Designing an antibody Fv against a LysR-family regulatory protein

The starting design is an antibody Fv, a pair of heavy-chain and light-chain variable domains, and modelling cannot say reliably how it sits on its target, a LysR-family regulatory helix-turn-helix protein from Alphaproteobacteria. Every structure here, and every gain, loss or tie, is computed rather than measured.

Target sequence: MHLRTERSDVNMNLLRSFCVIAEEKGITAAAKRLRMSQPSVSLALQRLEEQLGCQLVFRGSRHFALTRRGERIYQECAEILRGVHRIAELSQEHSDEAYGTLTLSVISRLRSGLLD

Starting design: VH: EVQLQESGPSLVKPSQTLSLTCSVTGDPESVTYVSWIRKFPGNKLEYMGYIEIDGETYYHPSLKSRISITRDTSKNQHYLQLSSVTTEDTATYYCANDSGSYWGEGTLVTVSA VL: DIVLTQSPATLSVTPGDSVSLSCRASQSVSKFLHWYQQKSHESPRLLIKYTTQLESGIPSRFSGSGSGTDFTLSINSVETEDFGMYFCQQVRQDPDTFGGGTKLEIK

Predicted structure:
Amino acid sequence: MHLRTERSDVNMNLLRSFCVIAEEKGITAAAKRLRMSQPSVSLALQRLEEQLGCQLVFRGSRHFALTRRGERIYQECAEILRGVHRIAELSQEHSDEAYGTLTLSVISRLRSGLLD
Amino acid sequence: EVQLQESGPSLVKPSQTLSLTCSVTGDPESVTYVSWIRKFPGNKLEYMGYIEIDGETYYHPSLKSRISITRDTSKNQHYLQLSSVTTEDTATYYCANDSGSYWGEGTLVTVSA
Amino acid sequence: DIVLTQSPATLSVTPGDSVSLSCRASQSVSKFLHWYQQKSHESPRLLIKYTTQLESGIPSRFSGSGSGTDFTLSINSVETEDFGMYFCQQVRQDPDTFGGGTKLEIK
């Protein structure tokens, strides 16, 4: 039995990759959207499933499908990513200045803080 | 297109075991788990439990000592067993797929002496 | 168990009216709330999942809103086929629970 009481340690990048896999309904399209190789995307999914101790996506199915736990996790991830996007939009609207380094720093800090 | 259909006895005596089958047809490979839900007289719905593709189950706490949900993937059938029934178990029993997009027609089970 | 309280218990309307049905949770369910329609002698039909996501094949006159503990199903310009029972379901915390229902009936 795997204890999952430390879910707060889950890597945000793995969650983001999973959310894109679910939205694109497959590894191939997700890899294109993430600008990653298909093996890297598949590995990210595998690592997330190992960290959570549960399967999120059915393998061997003719059609792409999430498990019940996968669907719940996807819905949580989608809400988190929408929140991150809104924060980035507020930063751009408030400053009205395009400063790429600042924008990246804000997103990186907020992504790390959301997992903590 | 997925179809679910409940089958089993419509009348069960108190203290017996209620056994129902949910048959999945159409596109059974697209169904990743099946839930059992019942509707009591007076329109109260109760979620009874489910079984996922890896065999993990969930049971409502009030039913945990009496319920068993199993499946036979080769037959695309799911089974509900509820032991030691009383008249309070009289309800229409449904099976539904993941997300609740497809429900069976429901089968009324009456528990009466 | 999370209790869902639906109101009103019965809503009598004329076709063409716009209506709102309420579902209130005893504690936050975030956005993990579904809406179903059930007509006489039929199985429940999923209308809305996750508060706002309209299920495929459901007319756009149905919409959902809310978050946390207060949720609303809206029907813009009720049609004759819309009369029946409406249930909310929370899927945030096991066990899943349902509201007691709102009956939408012709005035």

Residues are numbered sequentially along each chain. Each variant is made from, and compared with, the best design so far, called the incumbent.

1. What happens when heavy-chain Tyr50 to Arg, in CDR-H2, is paired with light-chain Tyr50 to Pro, in CDR-L2? Prediction: the variant is expected to be a weaker binder. Two aromatic rings give way to a positive charge and a backbone constraint, but neither design has a dependable placement, so contacts cannot explain the result.

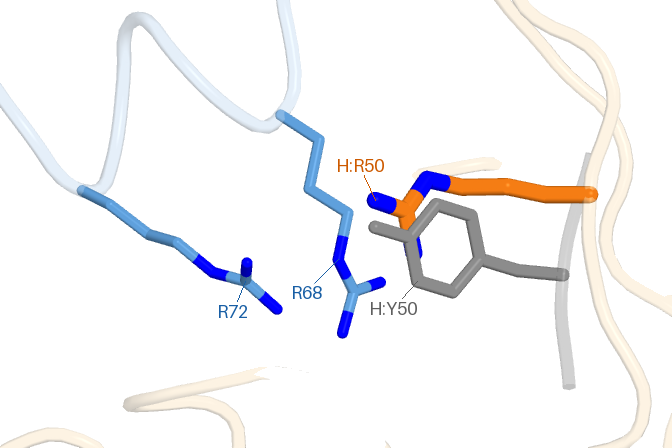
Heavy-chain Tyr50 to Arg with target Arg68 and Arg72; in close-ups the old side chain is gray, the new one orange and the target's residues blue. The close-ups each come from a single predicted structure, whose polar contacts are dashed; some don't hold up in repeat predictions, and the text doesn't count them.

2. How do light-chain Tyr50 to Leu and, in CDR-L3, light-chain Arg92 to Asn fare together? Prediction: they score below the incumbent. Leucine keeps hydrophobic bulk without a ring, and asparagine removes a charge. The binding position stays uncertain, and neither swap can be singled out.

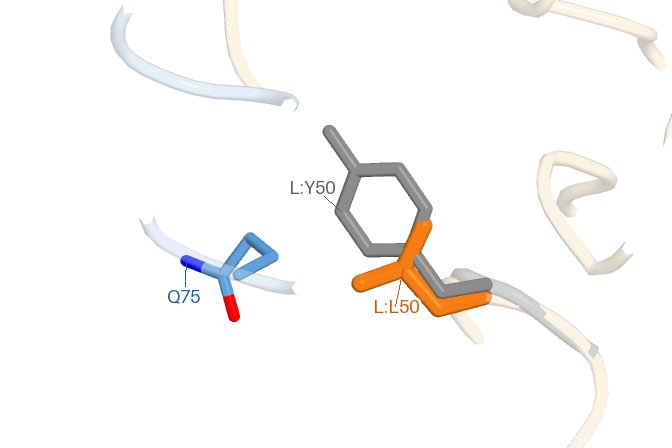
Light-chain Tyr50 to Leu with target Gln75, the old binder laid onto the new pose.

3. What about two CDR-H2 swaps, heavy-chain Tyr50 to Trp and Glu52 to Lys? Prediction: a loss. The pair enlarges a ring and reverses a charge, with no trustworthy contacts to show which matters.

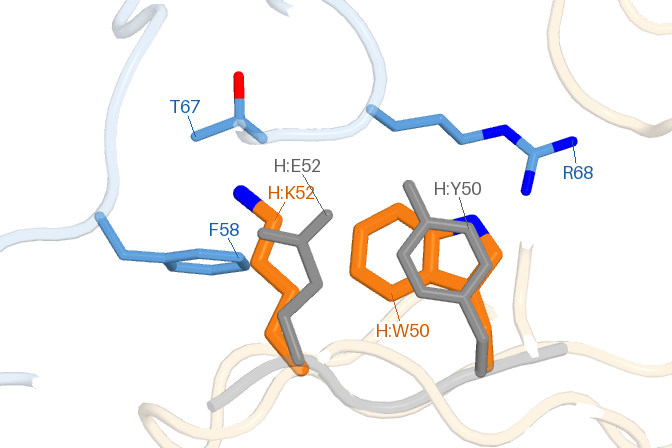
Heavy-chain Tyr50 to Trp and Glu52 to Lys with target Phe58, Thr67 and Arg68, the old binder laid onto the new pose.

4. What does light-chain Tyr50 to Arg do alone? Prediction: computed affinity falls. The docking remains unresolved, but this single swap suggests that a flexible, positive side chain is a poor substitute for the ring.

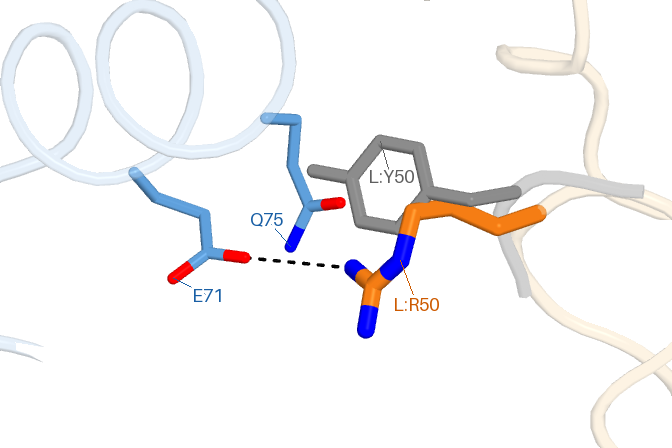
Light-chain Tyr50 to Arg with target Glu71 and Gln75.

5. Does light-chain Asp94 to Thr, in CDR-L3, make a difference? Prediction: it scores about level with the incumbent, which stays. This negative charge seems dispensable here, though neither design is placed with any certainty.

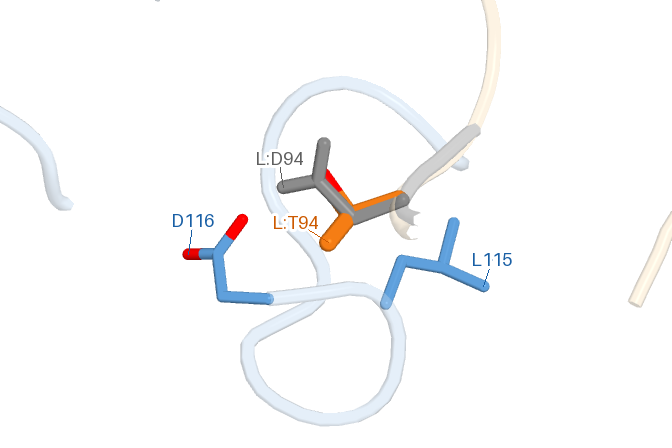
Light-chain Asp94 to Thr with target Leu115 and Asp116, the old binder laid onto the new pose.

6. How does light-chain Tyr50 to Gln compare? Prediction: it is expected to bind worse. Glutamine can form hydrogen bonds but lacks tyrosine's broad, flat face. That may matter, although there are no reliable contacts to check.

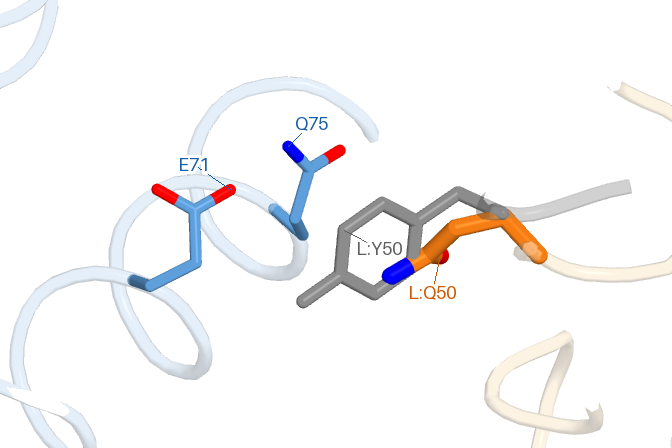
Light-chain Tyr50 to Gln with target Glu71 and Gln75.

7. What follows from heavy-chain Glu29 to Arg and Thr32 to Leu, both in CDR-H1? Prediction: modelled affinity drops. One swap reverses a charge and the other replaces a small polar group with a greasy one. The unsettled pose leaves the cause open.

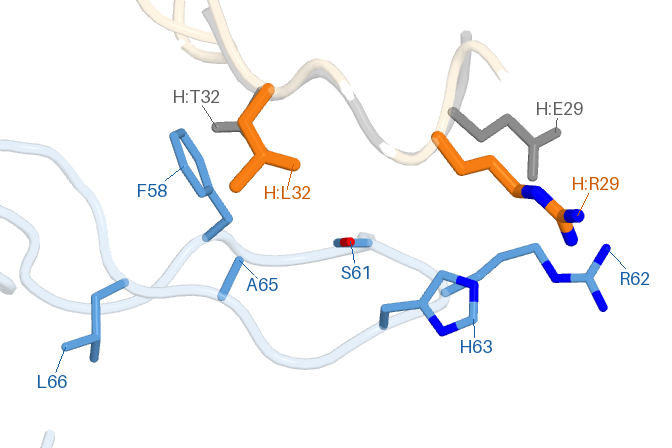
Heavy-chain Glu29 to Arg and Thr32 to Leu with target Phe58, Arg62 and His63, the old binder laid onto the new pose.

8. And light-chain Arg92 to Pro with Asp94 to Ser? Prediction: the pair scores below the incumbent. CDR-L3 loses two charges and gains a rigid residue. Threonine was tolerated at 94, which casts some suspicion on the proline, but neither swap is isolated and no firm interface emerges.

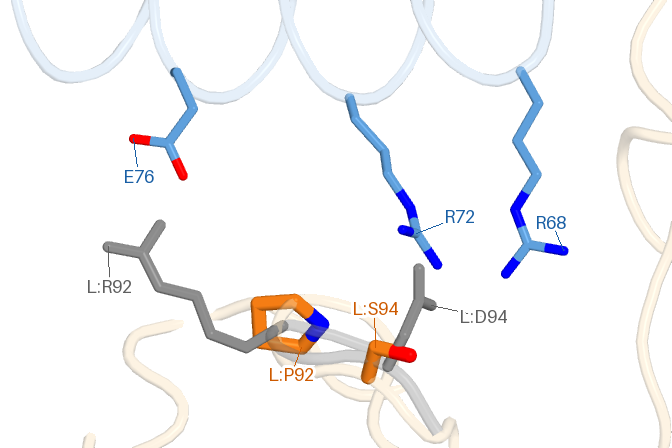
Light-chain Arg92 to Pro and Asp94 to Ser with target Arg68, Arg72 and Glu76.

9. What is the effect of light-chain Tyr50 to Pro by itself? Prediction: a weaker binder, again without a dependable placement. Like arginine and glutamine, proline removes the aromatic ring, so the ring is a plausible common factor.

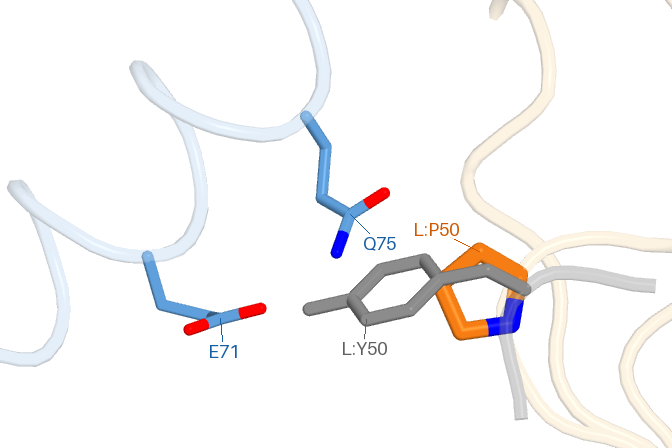
Light-chain Tyr50 to Pro with target Glu71 and Gln75.

10. What does heavy-chain Tyr50 to Pro do? Prediction: essentially no change. The Fv can now be placed, with the proline resting against the target's Arg68, yet it scores no higher and the swap is not kept. A ring of the aromatic kind seems unnecessary here in this background.

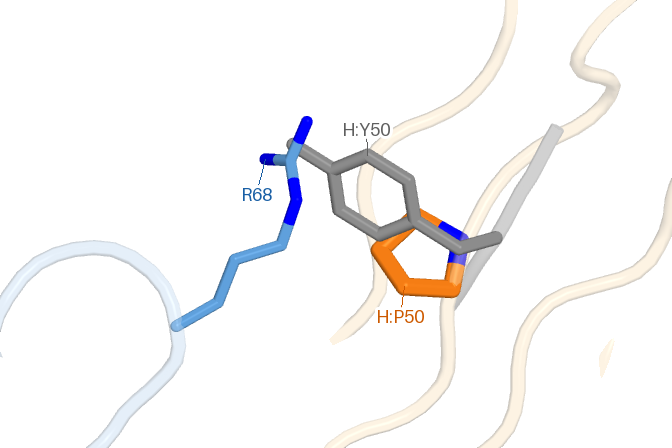
Heavy-chain Tyr50 to Pro with target Arg68.

11. How does heavy-chain Tyr50 to Asp fare? Prediction: it is expected to bind worse. An acid might seem a natural partner for the target's Arg68, but no convincing pose appears. Since proline was tolerated, the trouble may be the added charge more than the missing ring.

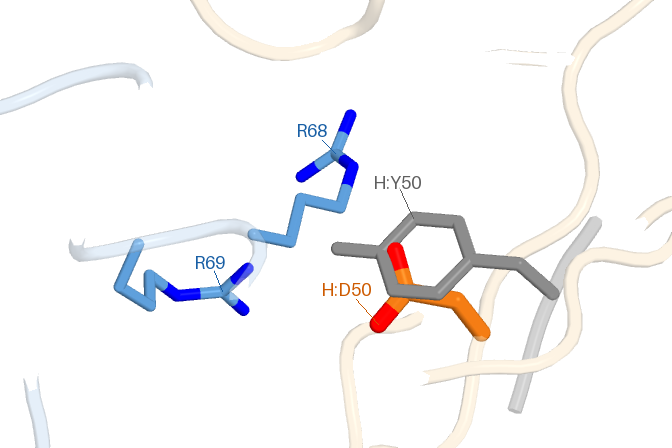
Heavy-chain Tyr50 to Asp with target Arg68 and Arg69.

12. What happens with heavy-chain Ser99 to Trp, in CDR-H3? Prediction: computed affinity rises, and this variant becomes the incumbent. The serine had no contacts that could be trusted, whereas the tryptophan lies against Arg68 and Glu71 on a target helix. These charged residues have long aliphatic stems, and a broad indole ring covering them probably helps anchor the Fv.

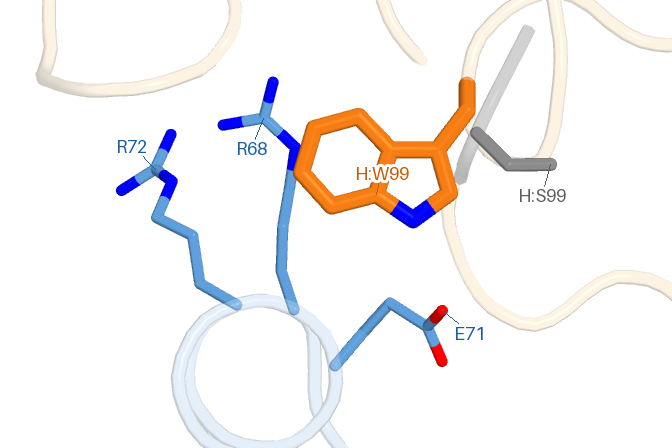
Heavy-chain Ser99 to Trp with target Arg68, Glu71 and Arg72.

13. With Trp99 in the heavy chain, what do heavy-chain Tyr50 to Leu and light-chain Tyr50 to Pro do? Prediction: a large loss. In the incumbent, the heavy-chain tyrosine leans on the target's Arg68, while the light-chain one hydrogen-bonds to Glu71 and touches Gln75. The variant no longer docks convincingly. The light-chain proline was unfavorable alone in variant 9, but the leucine's share is unknown.

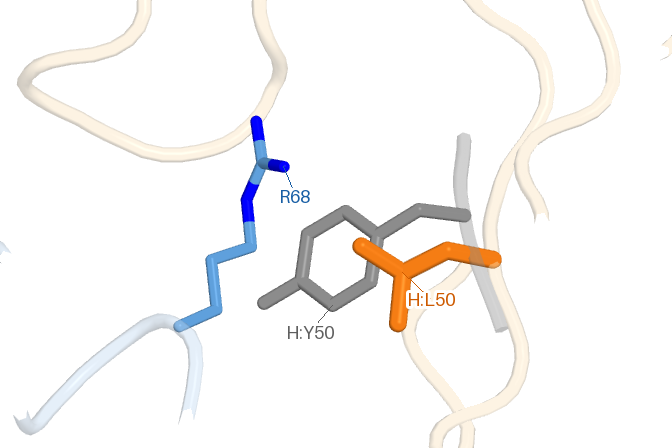
Heavy-chain Tyr50 to Leu with target Arg68.

14. How much does light-chain Asp96 to Asn, in CDR-L3, change things? Prediction: modelled affinity falls sharply. The aspartate forms salt bridges with the target's Arg68 and Arg72, and with asparagine the pose becomes unreliable. The two side chains are nearly the same size, so the negative charge is very likely what counts.

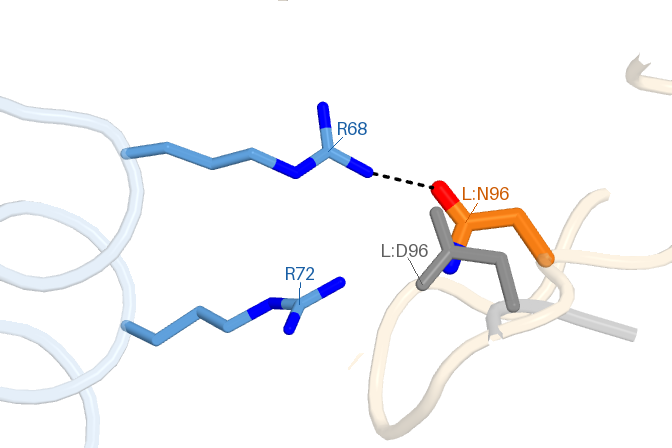
Light-chain Asp96 to Asn with target Arg68 and Arg72.

15. What comes of heavy-chain Ile53 to Leu, in CDR-H2, with light-chain Tyr50 to Phe? Prediction: a gain, and both swaps pass into the new incumbent. Leucine, like isoleucine, sits against Phe58 in a target loop. Phenylalanine gives up the hydrogen bond to the target's Glu71 but lies against both Glu71 and Gln75. Elsewhere, heavy-chain Glu29 loses a salt bridge to the target's Arg62. Those polar links appear expendable, though the gain cannot be assigned to either swap.

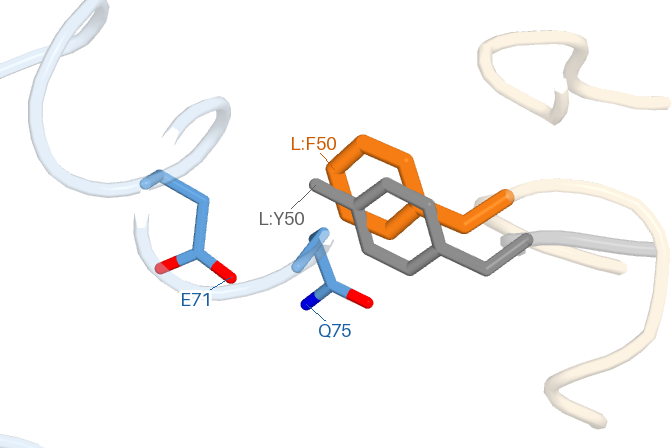
Light-chain Tyr50 to Phe with target Glu71 and Gln75.

16. What about light-chain Arg92 to Glu together with Asp96 to Tyr? Prediction: the variant scores far below the incumbent. Beforehand, Arg92 only grazes the target's Arg72, while Asp96 forms a salt bridge with Arg68. Afterwards, the Fv has no credible placement. Losing the charge at 96 is the likelier cause, given variant 14, and a new acid at 92 does not make up for it.

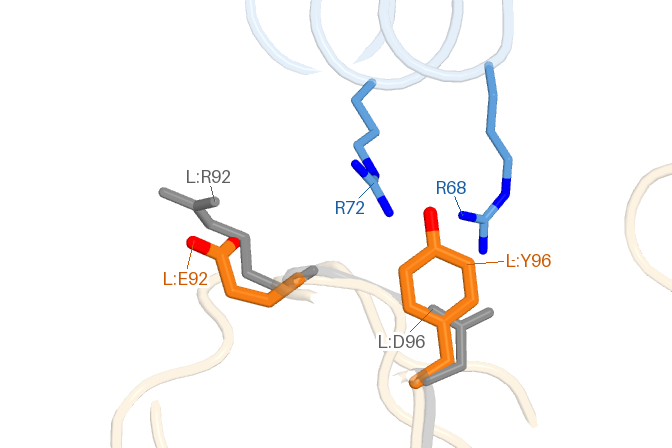
Light-chain Arg92 to Glu and Asp96 to Tyr with target Arg68 and Arg72, the variant laid onto the earlier design's pose.

17. How do heavy-chain Tyr33 to Trp, in CDR-H1, and heavy-chain Leu53 to Ile fare? Prediction: a stronger binder, which takes over as incumbent with both swaps. Tyr33 touched and hydrogen-bonded to the target's Arg68, whereas tryptophan drops that bond and spans Arg68 and Glu71. The restored isoleucine still meets the target's Phe58.

Neighbors adjust too. Heavy-chain Trp99 reaches the target's Arg72, light-chain Lys31 touches Gln75 and hydrogen-bonds to its backbone, and light-chain Phe50 leaves Glu71. Broader coverage of the helix may explain the gain, but neither swap is tested alone.

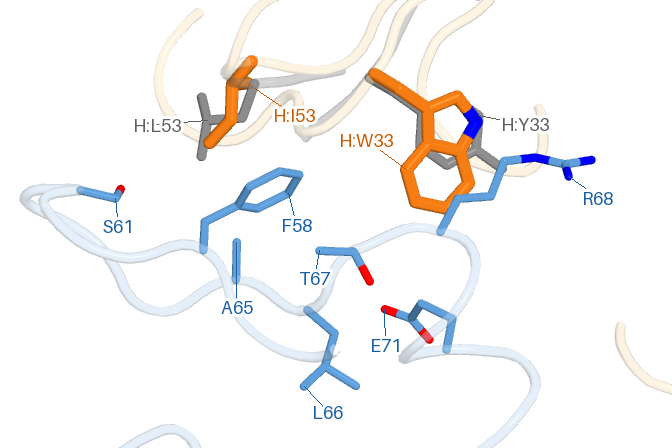
Heavy-chain Tyr33 to Trp and Leu53 to Ile with target Phe58, Arg68 and Glu71.

18. What happens with heavy-chain Ile53 to Leu and light-chain Phe50 to Tyr? Prediction: the variant is expected to bind worse, and the incumbent stands. Residue 53 stays on the target's Phe58, and the tyrosine keeps Gln75 while regaining the hydrogen bond to Glu71. However, heavy-chain Trp99 loses Glu71, and light-chain Lys31 loses both its links to Gln75. Leu53 appears in a gain with phenylalanine and a loss with tyrosine, hinting that the hydroxyl is unhelpful, though the backgrounds differ.

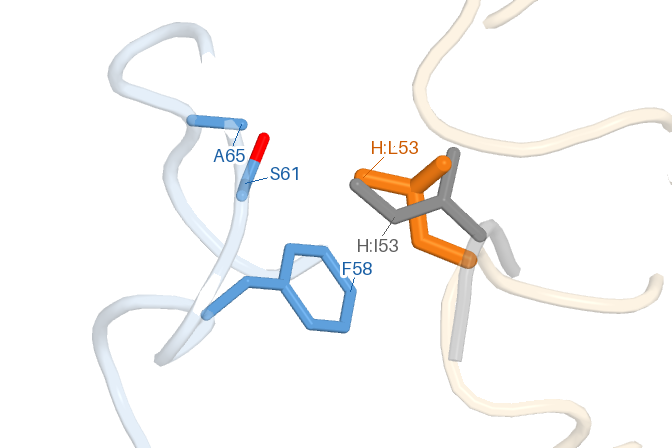
Heavy-chain Ile53 to Leu with target Phe58, Ser61 and Ala65.

The best design overall is variant 17. It differs from the start by heavy-chain Tyr33 to Trp, heavy-chain Ser99 to Trp and light-chain Tyr50 to Phe. It is predicted to bind far better than the start, with moderate confidence in the modelled interface.

Final design: VH: EVQLQESGPSLVKPSQTLSLTCSVTGDPESVTWVSWIRKFPGNKLEYMGYIEIDGETYYHPSLKSRISITRDTSKNQHYLQLSSVTTEDTATYYCANDWGSYWGEGTLVTVSA VL: DIVLTQSPATLSVTPGDSVSLSCRASQSVSKFLHWYQQKSHESPRLLIKFTTQLESGIPSRFSGSGSGTDFTLSINSVETEDFGMYFCQQVRQDPDTFGGGTKLEIK

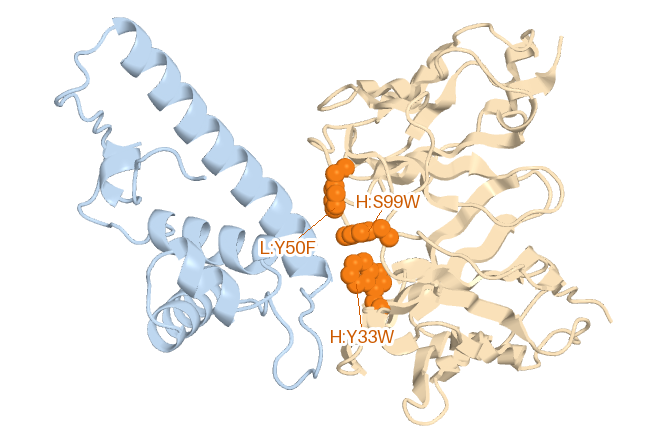
The whole final complex, with the target pale blue, the binder pale orange and the side chains that differ from the start as orange spheres.

What does this target want from a binder? The predictions favor aromatic cover and a well-placed acid on the helical face formed by its Arg68, Glu71, Arg72 and Gln75. The clearest evidence is for tryptophan at heavy-chain 99, lying across the first three, and aspartate at light-chain 96, paired with Arg68. Heavy-chain Trp33 and Tyr50 add contact around Arg68. Light-chain 50 appears to need an aromatic ring against Gln75, probably phenylalanine.

Around this core, light-chain Phe32 meets the target's Arg72 and Glu76, the backbone of light-chain Val91 and Arg92 hydrogen-bonds to Arg72, and light-chain Lys31 and Gln53 hydrogen-bond to Gln75. On the target's loop, Phe58 is met by heavy-chain Thr32, Glu52, Asp54 and a branched hydrophobic residue at 53, while heavy-chain Glu29 hydrogen-bonds to His63.

The predictions argue against removing the charge at light-chain 96, putting a non-aromatic residue at light-chain 50, or placing aspartate at heavy-chain 50. They also caution against prizing every hydrogen bond, since two of the predicted gains came while a tyrosine's bond was given up and a ring stayed against the helix.